# Fitting a Nanobody Loop to a Greasy Pocket with an Acidic Rim

The target is an SRPBCC domain-containing protein from a Solirubrobacterales bacterium. The site poses two chemical problems at once: a pocket lined with aromatic and aliphatic side chains, which water-avoiding groups could fill, and a rim rich in glutamates, where charge matters. The binder is a nanobody, a single antibody domain that reaches its target mainly through three loops, CDR1 to CDR3.

Every structure here was modelled, and each verdict on binding was computed from those models; nothing was measured. Whether any of these designs really binds is unknown.

Target sequence: MTSQPSPRPVSRREVRITRLLGAPRELVFRAWIDPDQIAAWWAPNDYEIPRETVEIDPRVGGRIHFSMVERAGEAVYPVRFEIVEISEPELLVLASDPQPEIGLVYPMITRAVFEAGGDGTLVTVTQGRHAEETQGGATAGWTESLDKLESHLRRSTARRAVGT

Starting nanobody: QVQLVESGGGLVQAGGSLRLSCAASGATFSDDIMTWFRQAPGKEREFVAAVSPSGRETTYLPSVKGRFTISRDNAKNTVYLQMSSLKPEDTAVYYCGGVTIVSSRLLVVKYYWGQGTQVTVSS

Predicted complex (target, then binder):
Amino acid sequence: MTSQPSPRPVSRREVRITRLLGAPRELVFRAWIDPDQIAAWWAPNDYEIPRETVEIDPRVGGRIHFSMVERAGEAVYPVRFEIVEISEPELLVLASDPQPEIGLVYPMITRAVFEAGGDGTLVTVTQGRHAEETQGGATAGWTESLDKLESHLRRSTARRAVGT
Amino acid sequence: QVQLVESGGGLVQAGGSLRLSCAASGATFSDDIMTWFRQAPGKEREFVAAVSPSGRETTYLPSVKGRFTISRDNAKNTVYLQMSSLKPEDTAVYYCGGVTIVSSRLLVVKYYWGQGTQVTVSS
Repeated sequence: MTSQPSPRPVSRREVRITRLLGAPRELVFRAWIDPDQIAAWWAPNDYEIPRETVEIDPRVGGRIHFSMVERAGEAVYPVRFEIVEISEPELLVLASDPQPEIGLVYPMITRAVFEAGGDGTLVTVTQGRHAEETQGGATAGWTESLDKLESHLRRSTARRAVGT
Repeated sequence: QVQLVESGGGLVQAGGSLRLSCAASGATFSDDIMTWFRQAPGKEREFVAAVSPSGRETTYLPSVKGRFTISRDNAKNTVYLQMSSLKPEDTAVYYCGGVTIVSSRLLVVKYYWGQGTQVTVSS
């Protein structure tokens, strides 16, 4: 009897999304570590990131910290990542603390890989290990955020092309 | 939106057992992750146990794993914490909570809490 497939979705709950973005790697990477840019694309749709709360120390052992503020209320949520690998403009690896109350008993690892592809950048985001309850939401959330990043970069590229 | 009322706390001798109950009323109990946290005097609130909406997945603080069991009965809108082999360091106010996930990719949640029930374990 053959063994079960080595990687099973339940035991290795991982988000994996690849997007081709229409900007050079250097510009795409900067959007992940520039405090002015992070506020434009990282928040979920019903939340804002006040610019003054963004702290980024772009080095191994540094951090990406900010607050999310609910648009329709006063709730404020801190977000914290530690940078565990960074090789600009190719790689950013972030760690988040465990959150056992949502089934996440190990540090969450978010990995962004930036490769030249065609006329732009192929970005691959992986994040895991997720729980059953969090994987679908994380996939949808990363899709939404990468859509916002794409729009953000198009505005920046169009502004440069006009030569203002 | 969901109201939680804990019961079942009290005084118990070390080595004893106690079952906490949490009755939920209001909207969507069966869709939420349910949890127990505890807070001992002078300490921060500490995660104890969580159970998925279906009841099939559970997570425990390492120091209580094997001694405590969380469960839920969605038909009765009730969450339970069965505590066995109780120790004096388990003395705390125990809070039933529900967890709403705000962002799975950013690991942001918000909680709603009951008022708590006191558990005191004497030596």

Residues are numbered sequentially along each chain, not by an antibody scheme. In the starting model, CDR3 did most of the work. Binder L106 sat among target W42, F66, V79 and F81, while binder R105 hydrogen-bonded around W42, Q127 and S145. CDR2 lay near target E132 and E133, and binder Y111 met target E101. Each variant below was built on the running best, the most favorable design so far.

## R56T + K110N

This variant replaced R56 in CDR2 and K110 in CDR3, and was far less likely to bind, by the model. The starting design stayed the running best. R56 had only grazed target E132, whereas K110 had packed against target Y77. Both replacements removed a positive charge, which may matter near an acidic rim. The new complex was not placed confidently, so its contacts cannot apportion the blame.

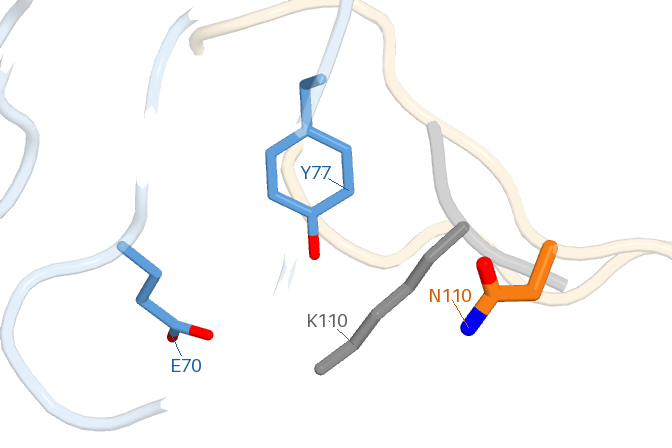
Close-up of K110N, with the old side chain gray, the new one orange and target residues E70 and Y77 blue. Only one of the repeated predictions is pictured each time, with dashes for its possible hydrogen bonds; the text counts only contacts that most of the models share.

## L106A

Shortening L106, in CDR3, was predicted to be severely harmful, and the replacement was dropped. The leucine had touched target W42, F66, V79 and F81; the alanine kept only W42. With a single edit, the inference is fairly direct: the smaller side chain probably left much of the greasy pocket unfilled.

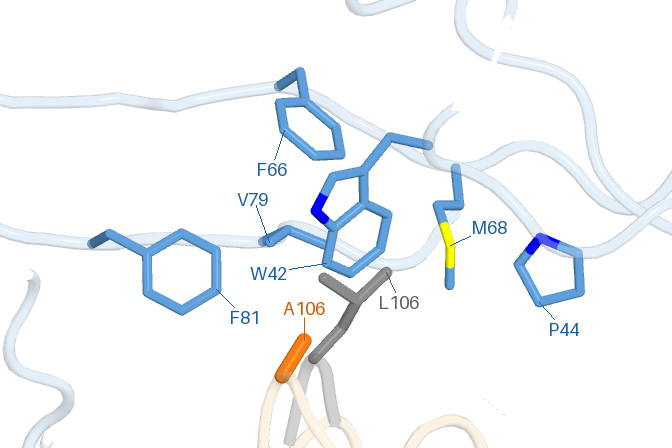
Close-up of L106A among target residues W42, P44, F66, M68, V79 and F81.

## L106F + Y111G

Here the pocket residue became larger while Y111, near the end of CDR3, lost its side chain. The modelled interaction got weaker, and the running best was unchanged. F106 kept all the leucine's contacts and added target M68. G111, however, gave up both the hydrogen bond and the packing that Y111 had made with target E101. That loss is a plausible cause, but a poor fit of the bulkier ring cannot be excluded.

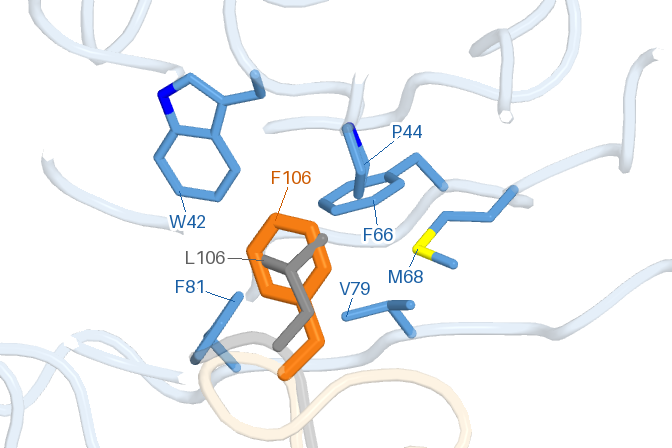
Close-up of L106F among target residues W42, P44, F66, M68, V79 and F81.

## S103L + L106I

Two neighboring CDR3 positions changed, and predicted affinity fell sharply; neither replacement was kept. S103 had made only slight contact with target P44, while L106 filled the pocket. Isoleucine is as greasy as leucine but differently branched, so shape may have mattered. The model found no dependable placement, and the pair leaves the two effects unseparated.

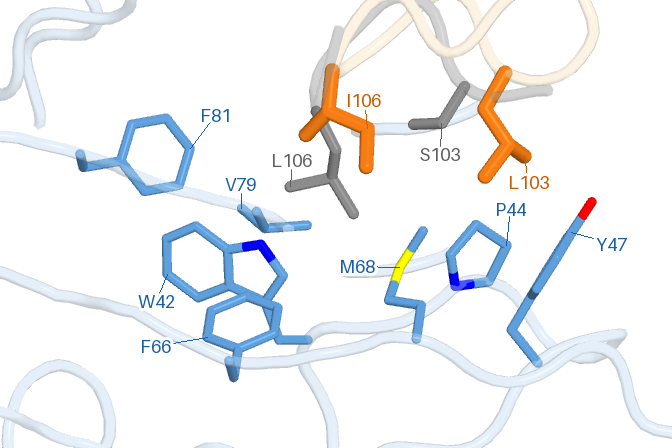
Close-up of S103L and L106I near target residues W42, P44, Y47, F66, M68, V79 and F81.

## S104A

Trimming the hydroxyl from S104, in CDR3, was predicted to be helpful, and this variant became the running best. The serine had hydrogen-bonded to the backbone of target T134 and packed on T134, G137 and A138. Alanine lost the hydrogen bond but kept the packing. Perhaps a small nonpolar group suits this close contact better than a polar one. Binder R56 also gained a salt bridge with target E132 in the new model.

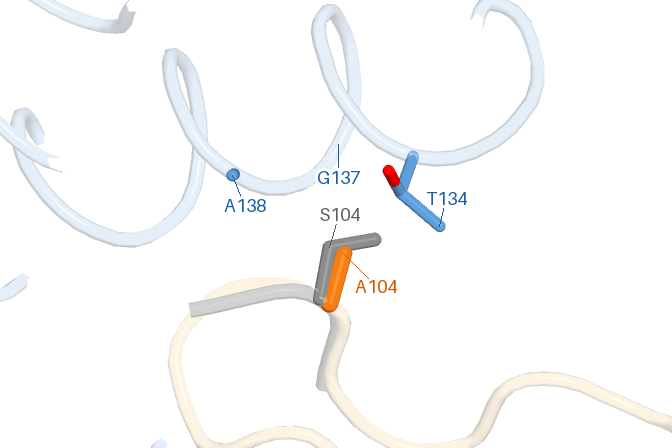
Close-up of S104A beside target residues T134, G137 and A138.

## S103G + L107G

With glycine at both CDR3 positions, the variant was much less likely to bind, by the model, and it was set aside. S103 had contributed little, touching target P44 lightly. L107 had packed on target M108, while its backbone hydrogen-bonded to target Q99. Losing the leucine's greasy side chain is one likely cost, but the uncertain pose and the paired edits prevent a firm assignment.

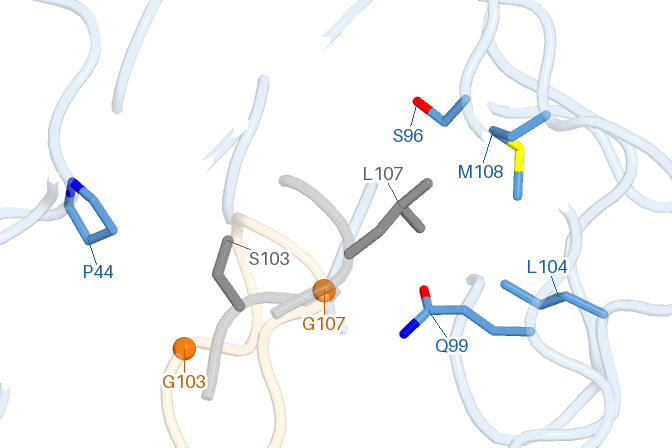
Close-up of S103G and L107G, laid onto the earlier design's pose, with target residues P44, S96, Q99, L104 and M108.

## S52A

Replacing S52, in CDR2, was predicted to be harmless: the result was about level with the running best, which was retained. The serine had both hydrogen-bonded to and packed on target E133; alanine preserved only the packing. By inference, that hydrogen bond was worth little here.

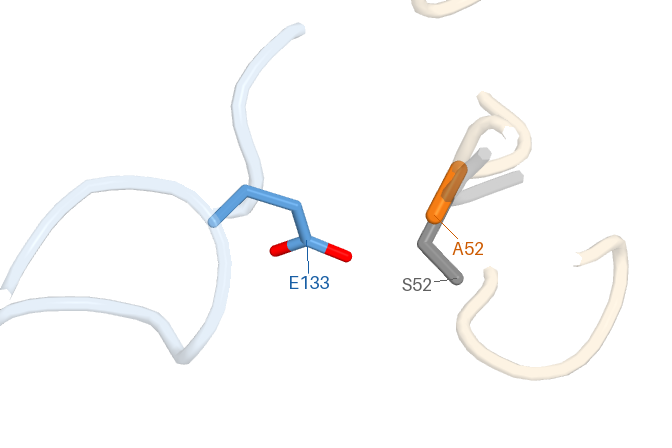
Close-up of S52A beside target residue E133.

## R105Y

Exchanging the charged R105 of CDR3 for an aromatic residue left predicted affinity essentially unchanged, so the arginine stayed. Y105 still hydrogen-bonded to the backbone of target W42 and to S145, and its own backbone still paired with target Q127. It also reached target P44 and A138. Tyrosine can both pack and hydrogen-bond, which may explain the balance. The salt bridge between binder R56 and target E132 disappeared without a visible penalty.

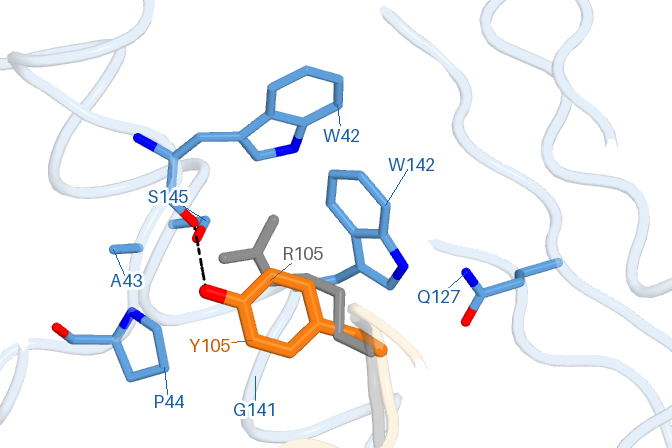
Close-up of R105Y with target residues W42, A43, P44, Q127, G141, W142 and S145.

## S52D + L106I

This variant joined an acidic replacement in CDR2 to isoleucine at the pocket position, and was predicted to be strongly harmful. Neither edit was carried forward. S52 had contacted target E133, so an aspartate there would probably meet repulsion from like charge. L106 had packed on target W42, P44, F66, V79 and F81. With no trustworthy pose, the damage cannot be divided between the two sites.

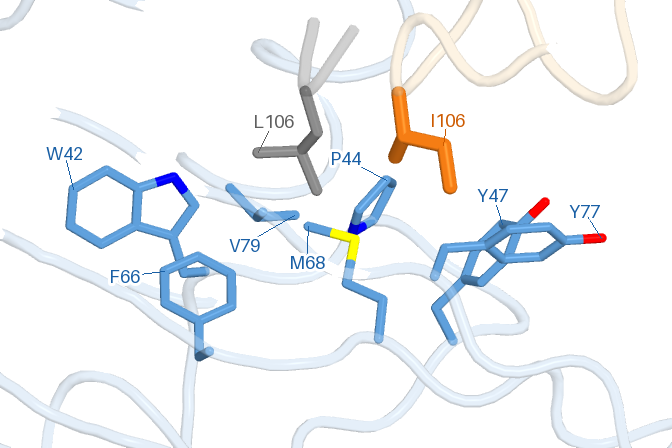
Close-up of L106I near target residues W42, P44, Y47, F66, M68, Y77 and V79.

## V102I + L107A

Two nonpolar CDR3 residues changed size, and the modelled interaction became weaker; the running best stood. I102 kept the valine's contacts with target Y47 and Y77. A107 retained the backbone hydrogen bond to target Q99 but lost the packing on M108. The shortened side chain is therefore the more visible loss, though the pair does not prove it responsible.

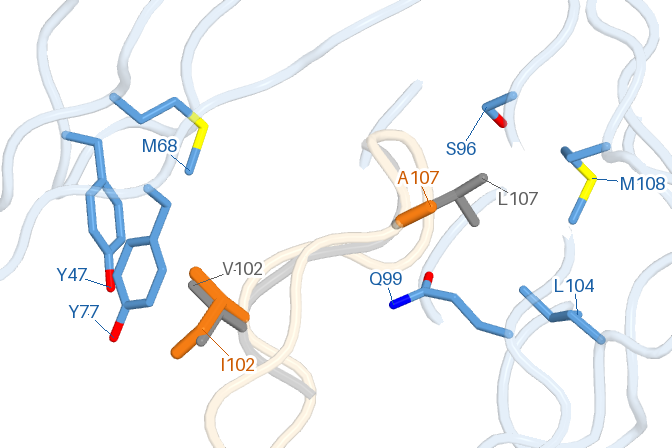
Close-up of V102I and L107A near target residues Y47, M68, Y77, S96, Q99, L104 and M108.

## R56L + L106Q

One replacement removed a charge from CDR2 and the other put a polar side chain at the pocket position. Predicted affinity dropped steeply, and both were rejected. R56 had formed a salt bridge with target E132, and L106 had occupied the pocket around W42 and F66. Glutamine's polar end probably suits those greasy surroundings poorly. No confident complex emerged to show how much each edit cost.

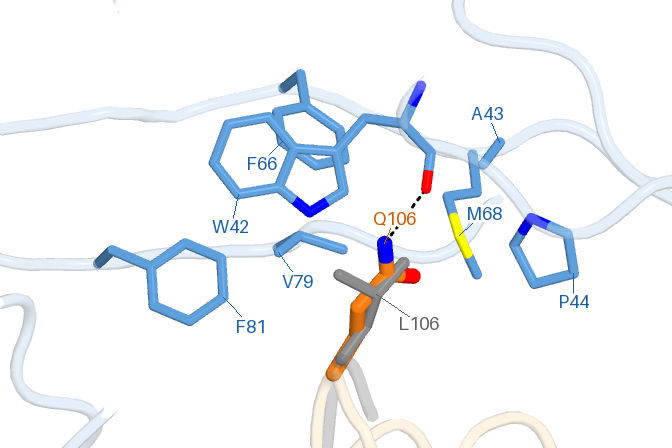
Close-up of L106Q among target residues W42, A43, P44, F66, M68, V79 and F81.

## R56H

Replacing R56 alone, in CDR2, made no real difference to predicted binding, and the running best kept its arginine. The salt bridge with target E132 vanished, and H56 made no lasting contact of its own. The likely inference is that this bridge, at the edge of the interface, contributed little.

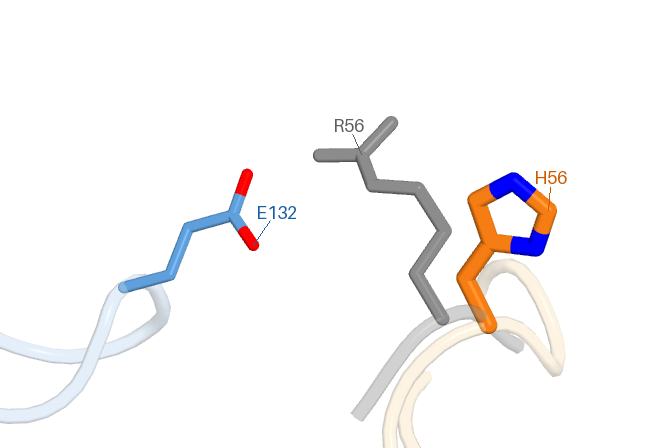
Close-up of R56H beside target residue E132.

## P53A + Y111R

This variant altered CDR2 and the end of CDR3 together. It was more likely to bind, by the model, and became the new running best. P53 had packed on target E133; A53 instead formed a hydrogen bond to it through its backbone. Y111 had hydrogen-bonded to and packed on target E101, while R111 formed a salt bridge with E101 and a hydrogen bond to Q99. Opposite charges offer an attractive explanation, but P53A may share the credit.

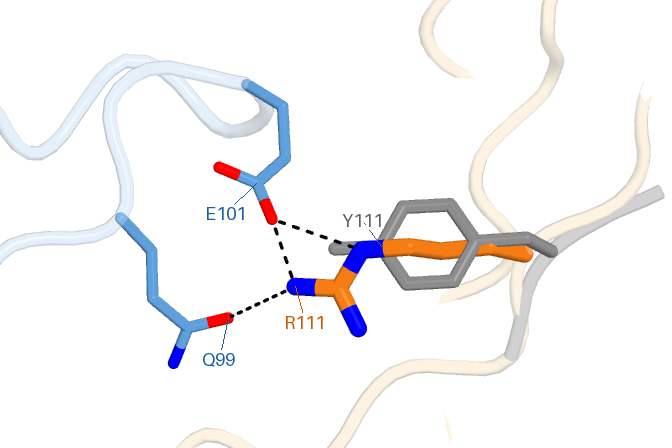
Close-up of Y111R beside target residues Q99 and E101.

## E57H + K110N

Replacements in CDR2 and CDR3 were again combined, and the modelled interaction weakened; the running best was left as it was. E57 had bridged to target R13 despite lying near the like-charged E132 and E133. H57 lost the bridge but still hydrogen-bonded to and packed on E132. N110 packed on target Y77, which K110 had scarcely reached. Losing the R13 bridge may have hurt, but the backbone hydrogen bond from binder A53 to target E133 also went, and the edits remain entangled.

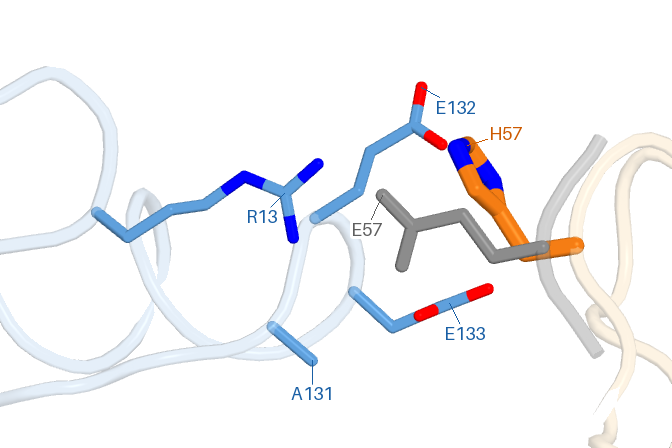
Close-up of E57H near target residues R13, A131, E132 and E133.

## D32Y + V109I

Changing D32 in CDR1 and V109 in CDR3 was predicted to be helpful, and both replacements were carried forward. Neither D32 nor Y32 made a steady contact with the target. V109 had packed on target I102; the larger I109 packed on E101 as well. That added nonpolar surface may have helped, although a contribution from Y32 cannot be ruled out.

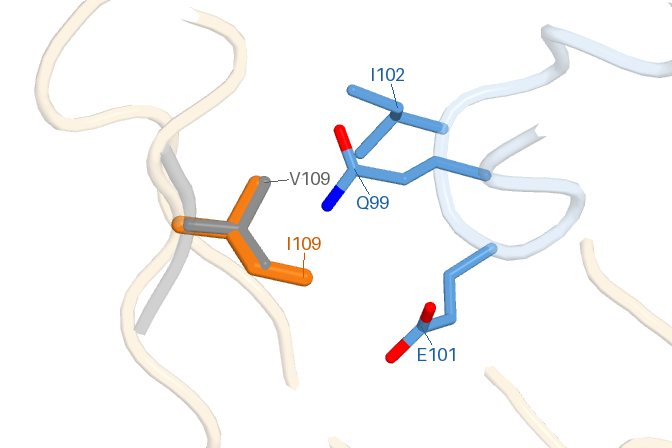
Close-up of V109I beside target residues Q99, E101 and I102.

## V102S + R105Y

This variant made one CDR3 position polar and another aromatic, and predicted affinity fell heavily. The running best survived unchanged. S102 barely met target Y47 and lost Y77, while Y105 lost the contacts with Q127, G141 and W142 that R105 had made. The binder also shifted in the model. R105Y had been harmless alone in an earlier background, so the loss of greasy surface at 102 is a reasonable suspect, not an isolated cause.

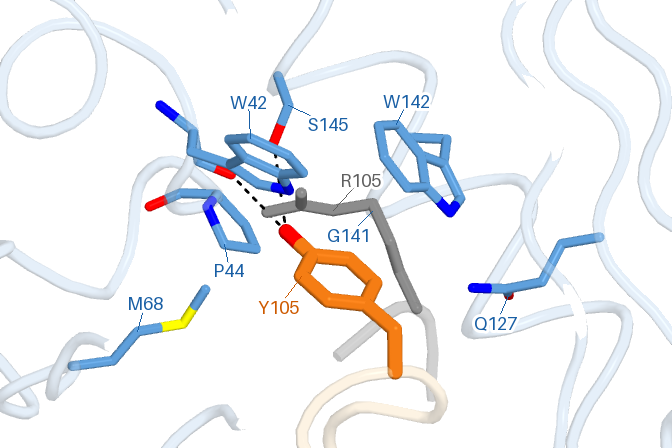
Close-up of R105Y near target residues W42, P44, M68, Q127, G141, W142 and S145.

## The overall best design

The best design was the D32Y + V109I variant, which also carried S104A, P53A and Y111R. It was predicted to bind far better than the starting nanobody.

Best nanobody: QVQLVESGGGLVQAGGSLRLSCAASGATFSDYIMTWFRQAPGKEREFVAAVSASGRETTYLPSVKGRFTISRDNAKNTVYLQMSSLKPEDTAVYYCGGVTIVSARLLVIKRYWGQGTQVTVSS

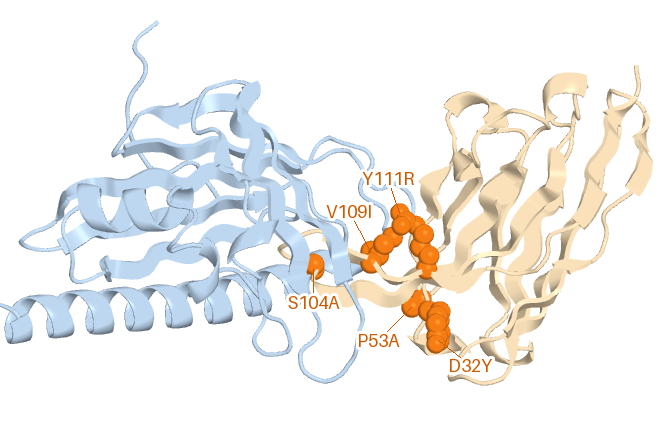
The whole final complex, with the target pale blue, the binder pale orange and the side chains changed from the start shown as orange spheres.

## What this target wants from a binder

The predictions favor a greasy CDR3 core. Position 106 carries the pocket and favors leucine: alanine alone was severely harmful, and phenylalanine, isoleucine and glutamine all appeared in losing pairs. Nonpolar side chains also look prudent at 102 and 107, though neither was tested alone. At 104, small and nonpolar was favored over serine.

Around the rim, charge should be matched to the neighbors. Arginine at 111, facing target E101, and isoleucine at 109, against E101 and I102, both came with gains, but each had a partner. At 105, a side chain that can both pack and hydrogen-bond seems suitable; tyrosine matched arginine once, then failed alongside V102S.

CDR2 was more forgiving: S52A and R56H were each harmless, so single polar contacts there deserve little weight. Still, it is wise to avoid new negative charge near target E132 and E133, and to be wary of K110N, which was present in two losing pairs but never isolated. Above all, the predictions advise against shrinking the pocket residue or making it polar.